# Side-chain changes in a minibinder for a YbjN domain-containing protein

The target is a YbjN domain-containing protein with this sequence: MVENDDAAVFPSRVSSTNGARANIAAARRALAPVQQSLSEAGFYAYGMVDDQHRWTIAADDEAGRIDVRVGEDGFSIVLWASSPGLYAEEENEFRRRALERLARMTIPNIARGFLGPNQTATWDDVDHGIAVSVHYELPFTRSDDIGSFVRSKLPELEQLLGFVETQVTT

The minibinder starts from this sequence: SLEEDIEYYVEEFERSGERVLRRIFRLREDGRDLVVKLRIFRLGKYVRVRVIVIDADTDELREYDVYYPRDRFRR

A model of the two together, with the target as the first chain:
Amino acid sequence: MVENDDAAVFPSRVSSTNGARANIAAARRALAPVQQSLSEAGFYAYGMVDDQHRWTIAADDEAGRIDVRVGEDGFSIVLWASSPGLYAEEENEFRRRALERLARMTIPNIARGFLGPNQTATWDDVDHGIAVSVHYELPFTRSDDIGSFVRSKLPELEQLLGFVETQVTT
Amino acid sequence: SLEEDIEYYVEEFERSGERVLRRIFRLREDGRDLVVKLRIFRLGKYVRVRVIVIDADTDELREYDVYYPRDRFRR
């Protein structure tokens, strides 16, 4: 049985709907030029409401996924990458599950010891692999630059994923 | 069709020897303009394809998995 649950891990839902609807309308206005900038940089960018009822621009690339939302002092940008099926070639299912369990236990230590405060790494039980993220903030005045900014940061995301894979598998 | 495109990319995946294959492409089907994301990897005795389909006109999103026996599309 495979369950696919890609939602980011967030705290409990906000219960007020009046503030949330007003926030969505304002966020849609602020993020429209961001969506355009991402599209011009070659991403497929689309709007969505996240599990905390916030308007988000999501964008996809073969290297990863980009989420942009309105933060307190600027745009909050998160880049995600994953390495699904990390131990898929291990034919012994008992040994594969043991390796995955070890990875799940090891990743928090890697994050604490080696990752910066804007970086995360987790084990993805649904995809049986590693998921990493990098967070950036960009001032609201740079909405037209977000696409090129994100494009310039994809190598850091790839390096992070590779580093975590190496630590887990070595 | 979407199914034919998925099978094409699964065949590419099995030829490549890579641990994972990711593809994003556009497809017009039944009068709808679709954006499709694939993530293909092995899981046990299967090749698992995570499919995300986005209607480009409405931004409506649909997600599902397709499973193929390993080596079904090999050479």

All structures and outcomes here are computed rather than measured, and each gain or loss in binding reflects how a structure prediction model rates the variant's interface.

## The first and second strands

The first variant changes binder phenylalanine 41 to tyrosine and is favored by the calculation. On the second strand, either ring rests against the target's Pro84, Gly85 and Asp127, but tyrosine also hydrogen-bonds to Asp127. Elsewhere, binder Arg19 gains bonds to the target backbone, and binder Ile24 meets target Glu62. The hydroxyl probably helps by adding a polar contact while preserving the ring's fit. Tyr41 is carried forward.

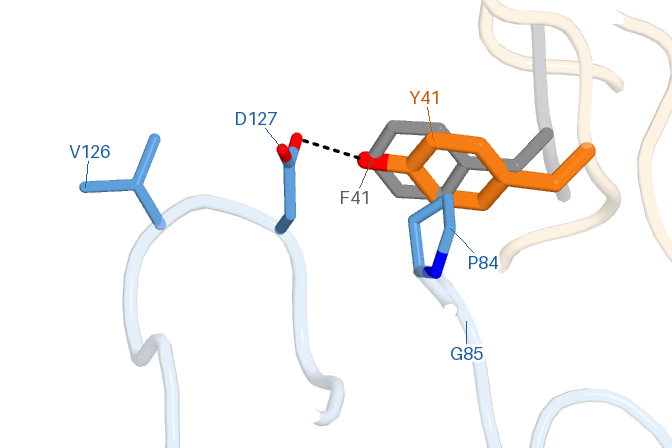
Phenylalanine 41 to tyrosine, with the old side chain in gray, the new one in orange, and target Pro84, Gly85, Val126 and Asp127 in blue. These views use one predicted model apiece and draw its polar contacts as dashes; the text goes by what most predictions agree on, which may be fewer bonds.

Changing binder arginine 23 to glutamate gives a variant that underperforms the best design so far in silico. This first-strand arginine only grazes target Glu62, and glutamate finds no lasting partner. Binder Arg19 and Ile24 also lose contacts. A negative charge may be unwelcome near the acidic Glu62, and Arg23 stays.

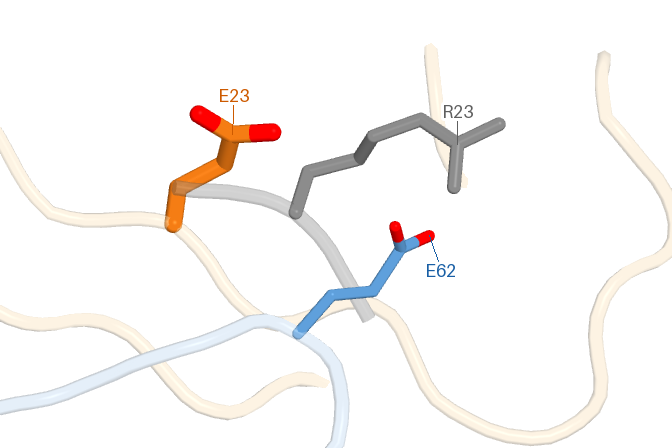
Arginine 23 to glutamate, beside target Glu62.

Next door, binder arginine 22 to histidine is neither favored nor disfavored. Arginine hydrogen-bonds to the backbone of target Ser82, whereas the shorter histidine merely brushes Ser82 and Glu62. That bond appears dispensable, but histidine offers no advantage and is not adopted.

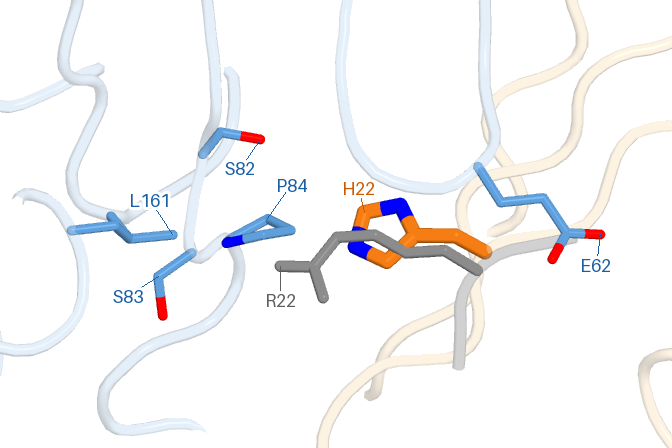
Arginine 22 to histidine, with target Glu62, Ser82, Ser83 and Pro84.

With binder isoleucine 24 changed to leucine, the variant far outperforms the best design so far in silico. Both first-strand residues lie against target Asp60, Asp61 and Glu62, and the change actually removes a hydrogen bond from the binder backbone to Glu62. However, binder Arg22 now settles against Glu62, and binder Arg39 bonds to target Ser82. Moving the side chain's branch one carbon outward may let the surrounding residues seat better. Leu24 is kept.

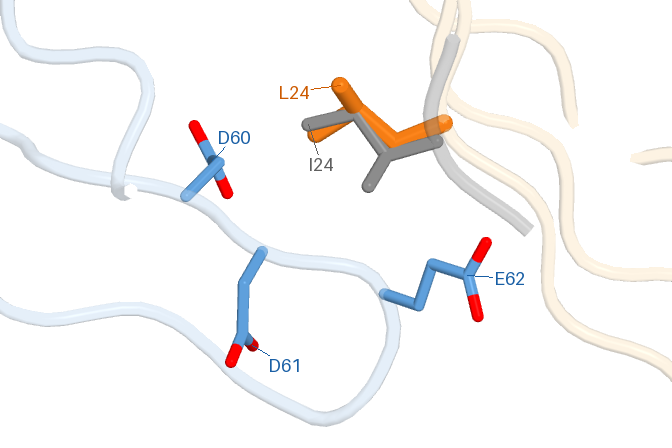
Isoleucine 24 to leucine, alongside target Asp60, Asp61 and Glu62.

## The fourth strand and position 43

Binder aspartate 59 to asparagine is favored by the calculation. From the fourth strand, aspartate makes only glancing contact with target Tyr44, Tyr46 and Gly47. Asparagine leans on Tyr46 and hydrogen-bonds to the Gly47 backbone. Its neutral amide can donate a hydrogen bond, as a carboxylate cannot, and probably sits more comfortably by an aromatic ring. Asn59 joins the design.

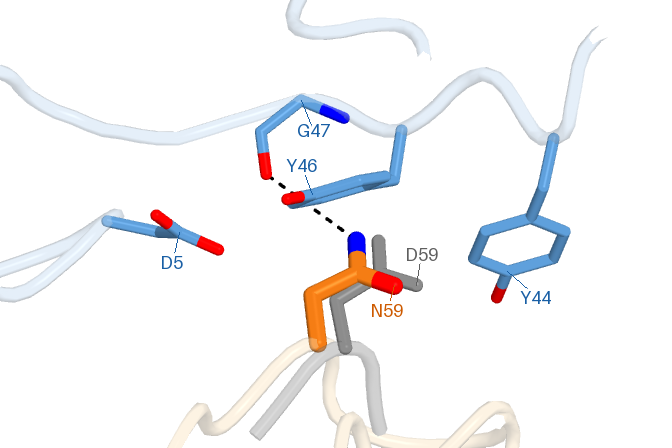
Aspartate 59 to asparagine, near target Tyr44, Tyr46 and Gly47.

On the binder's second strand, leucine 43 to tyrosine leaves the computed outcome about the same. Leucine contacts target Arg96 and His128; tyrosine hydrogen-bonds to these and to Glu100. Meanwhile, binder Arg50 loses its salt bridge to target Asp127, and binder Arg19 parts from target Leu86. The gains and losses plausibly cancel, so extra hydrogen bonds need not mean a better interface. Leu43 remains.

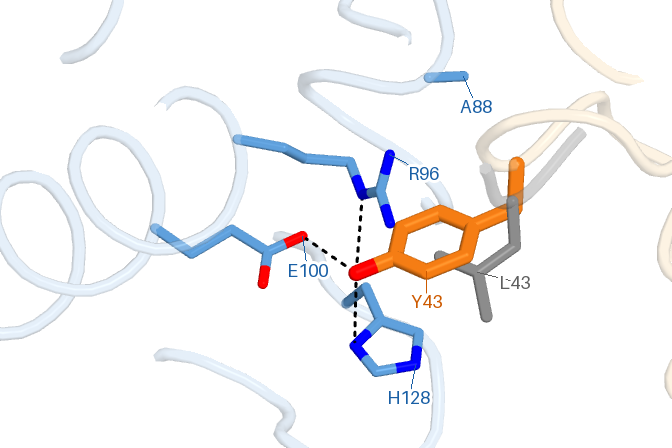
Leucine 43 to tyrosine, with target Arg96, Glu100 and His128.

A variant changing binder leucine 61 to valine performs on a par with the best design so far in silico. Either fourth-strand side chain lies against target Tyr46, which suggests that the smaller nonpolar group is enough for this contact. The design retains Leu61.

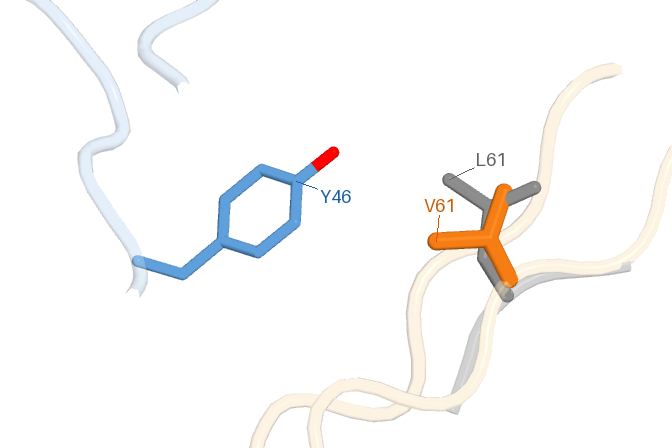
Leucine 61 to valine, next to target Tyr46.

## The loop at position 19

Binder arginine 19 to aspartate is strongly disfavored by the calculation. Arginine hydrogen-bonds to target Ser83 and the backbone of Pro84 and Gly85, rests against Leu86, and forms a salt bridge with Glu165. Aspartate gives up all of this and brings a negative charge close to target Glu89. Repulsion probably compounds the lost contacts, and the change is dropped.

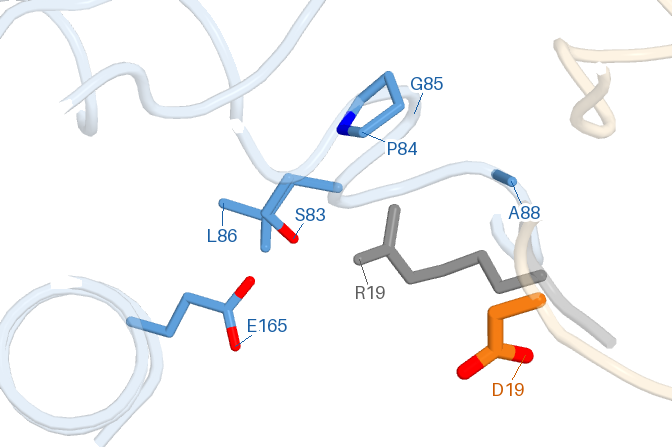
Arginine 19 to aspartate, with target Ser83, Pro84, Gly85, Leu86 and Glu165.

At the same binder position, arginine 19 to asparagine underperforms in silico. The short, neutral amide holds no consistent contact with the target. Its smaller penalty compared with aspartate suggests that losing arginine's network is costly in itself and that reversing the charge costs more. Arg19 is retained.

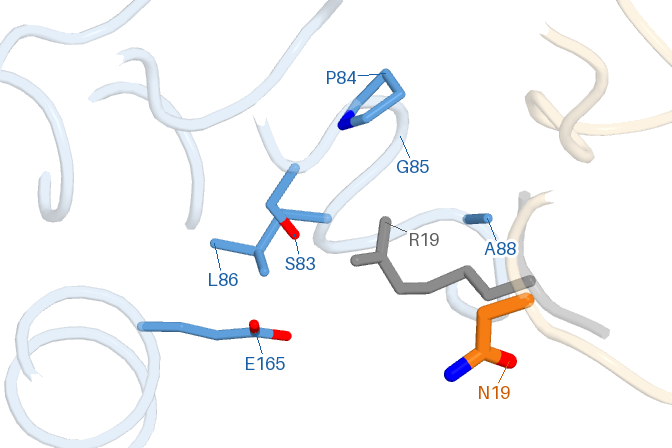
Arginine 19 to asparagine, with target Ser83 through Leu86 and Glu165.

## The strands facing target Asp60 and Tyr44

Changing binder lysine 37 to histidine is heavily disfavored by the calculation. Lysine extends from the second strand to lie along target Asp60, forming a salt bridge with it and hydrogen bonds with the backbone of Asp61 and Gly64. Histidine only skims Asp61. Being shorter and mostly uncharged, it seems unable to replace lysine's ammonium group in this acidic patch. Lys37 stays.

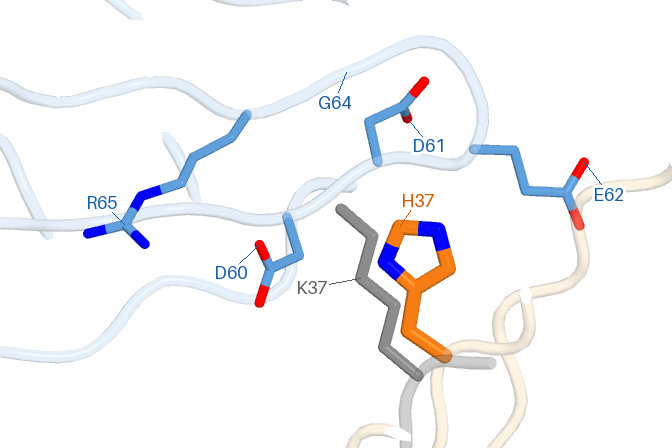
Lysine 37 to histidine, among target Asp60, Asp61, Glu62, Gly64 and Arg65.

On the binder's third strand, isoleucine 54 to methionine underperforms in silico. Both residues contact target Tyr44 and Tyr46, so the local contacts do not explain the result. Farther off, binder Asn59 loses its bond to target Gly47, while binder Arg70 gains one to the backbone of target Ala88. Isoleucine is kept.

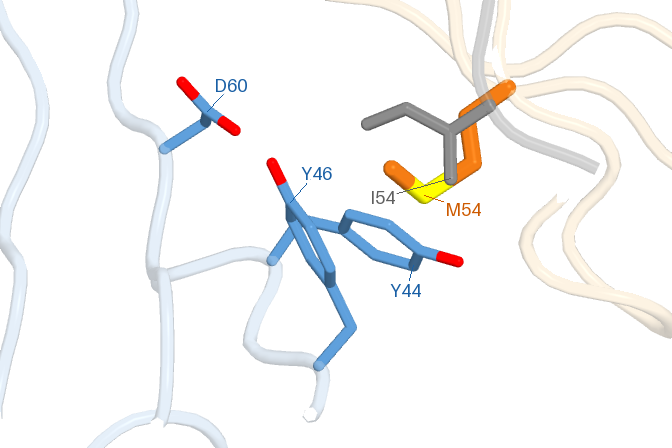
Isoleucine 54 to methionine, with target Tyr44, Tyr46 and Asp60.

When binder leucine 24 is changed to lysine, the variant underperforms by a wide margin in silico. Leucine fits against target Asp60, Asp61 and Glu62, an acidic stretch that might seem to invite a positive charge. With lysine, however, the binder cannot be placed reliably on the target, so there are no new contacts to interpret. Nonpolar shape may matter more here than charge pairing. Leu24 remains.

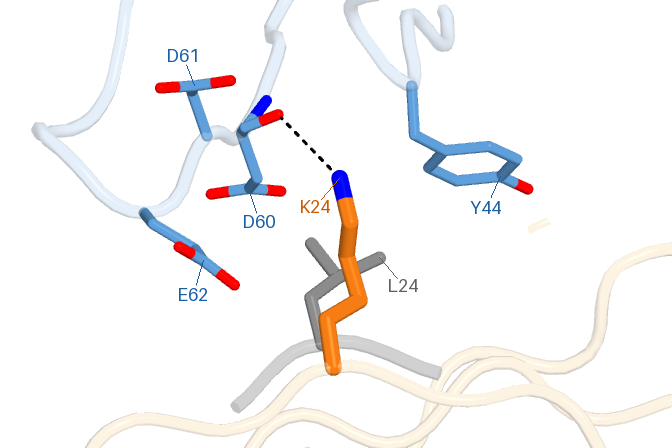
Leucine 24 to lysine, with target Tyr44, Asp60, Asp61 and Glu62.

Binder lysine 37 to glutamine is sharply disfavored by the calculation. The salt bridge to target Asp60 and the bonds to the target backbone give way to a faint contact with Asp60. Binder Leu24 also loses its packing against target Asp61 and Glu62, although its backbone gains a bond to Glu62. Taken with histidine, this implies that position 37 needs reach and positive charge beyond simple polarity. Lysine is again retained.

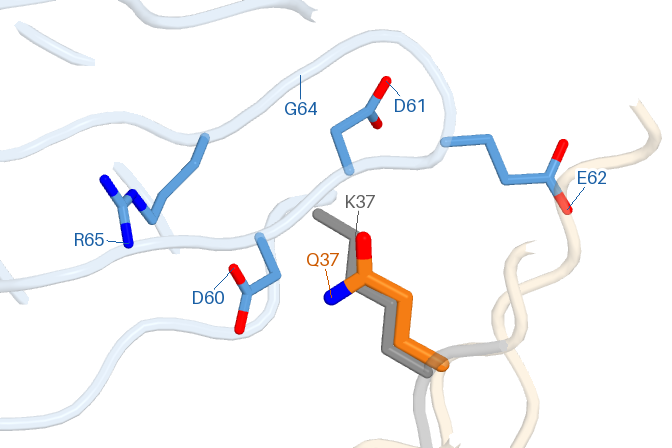
Lysine 37 to glutamine, near target Asp60, Asp61, Glu62 and Gly64.

## Across the sheet and the loop at position 70

The variant changing binder tyrosine 41 to leucine underperforms the best design so far in silico. Leucine still touches target Pro84 and Asp127, but loses the Gly85 contact and the hydrogen bonds to Asp127's side chain and backbone. Binder Arg50's salt bridge to Asp127 also disappears. As in the comparison with phenylalanine, a ring bearing a hydroxyl appears to suit this site better, and Tyr41 stays.

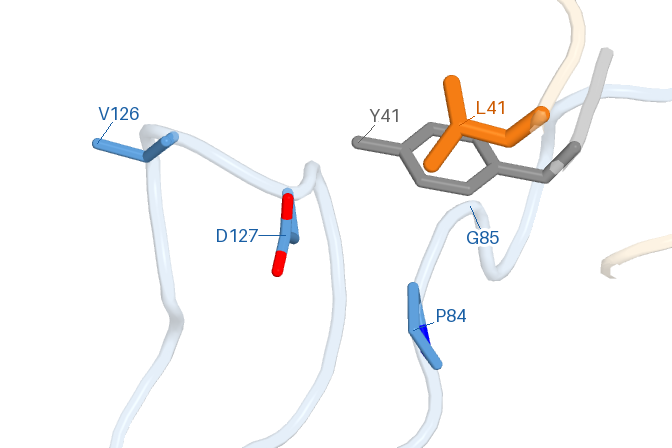
Tyrosine 41 to leucine, beside target Pro84, Gly85, Val126 and Asp127.

Binder arginine 70 to asparagine makes little difference to the calculation. The loop arginine forms a salt bridge with target Glu91, while asparagine has no persistent partner. The bridge apparently contributes little, perhaps because water competes for the charged groups. The change is not carried forward.

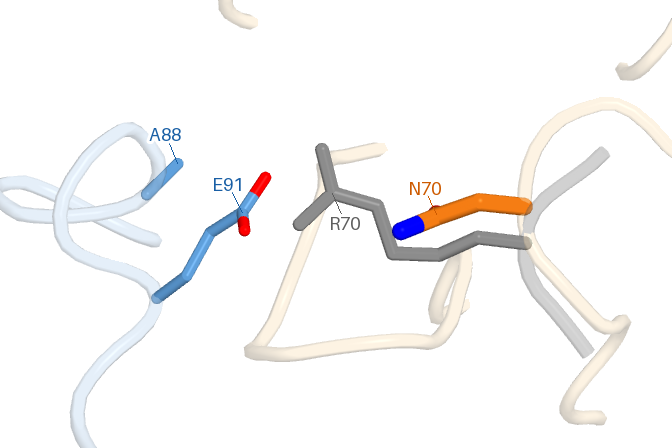
Arginine 70 to asparagine, with target Ala88 and Glu91.

Back on the binder's first strand, leucine 24 to arginine is strongly disfavored by the calculation. Leucine's fit against target Asp60, Asp61 and Glu62 is replaced by a complex too uncertain to interpret. The parallel with lysine supports the inference that long, positively charged side chains do not suit this position. Leu24 is kept.

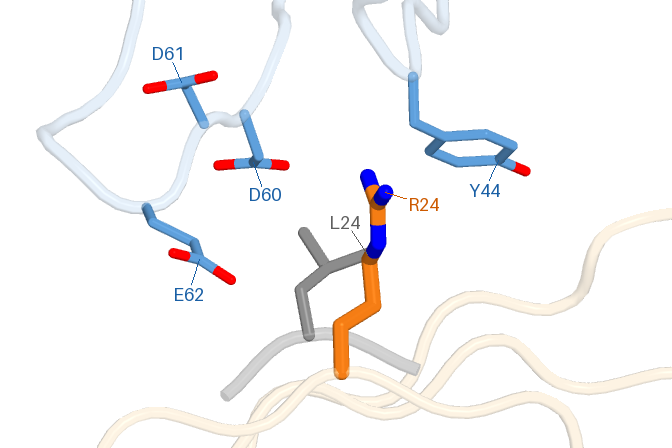
Leucine 24 to arginine, with target Tyr44 and Asp60 through Glu62.

## The whole interface

The best design overall combines phenylalanine 41 to tyrosine, isoleucine 24 to leucine and aspartate 59 to asparagine. It far outperforms the starting design in silico, and its interface is predicted with confidence.

Its sequence is: SLEEDIEYYVEEFERSGERVLRRLFRLREDGRDLVVKLRIYRLGKYVRVRVIVIDADTNELREYDVYYPRDRFRR

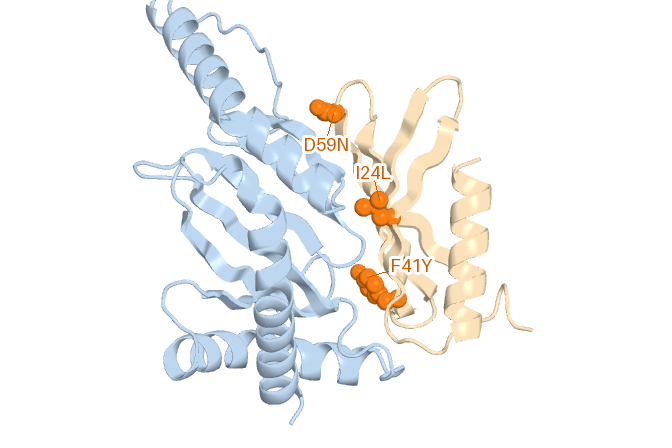
The final complex, with the target in pale blue, the binder in pale orange, and the side chains that differ from the start as orange spheres.

The predictions favor a binder whose long, positive side chains pair with target acids while also bonding to the target backbone: Arg19 at target Glu165, and Lys37 at target Asp60. They favor leucine at binder position 24, against target Asp60 through Glu62, and tyrosine at 41, where it both packs and hydrogen-bonds to target Asp127. Around target Tyr44 and Tyr46, they prefer isoleucine to methionine at binder position 54 and a neutral amide to an acid at 59.

Binder positions 22, 43, 61 and 70 tolerate the alternatives tried, without predicted gain. The changes to avoid are those that remove the positive charge at 19 or 37, put an acid at 19 or 23, strip the ring and hydroxyl from 41, or place lysine or arginine at 24, however acidic its surroundings look.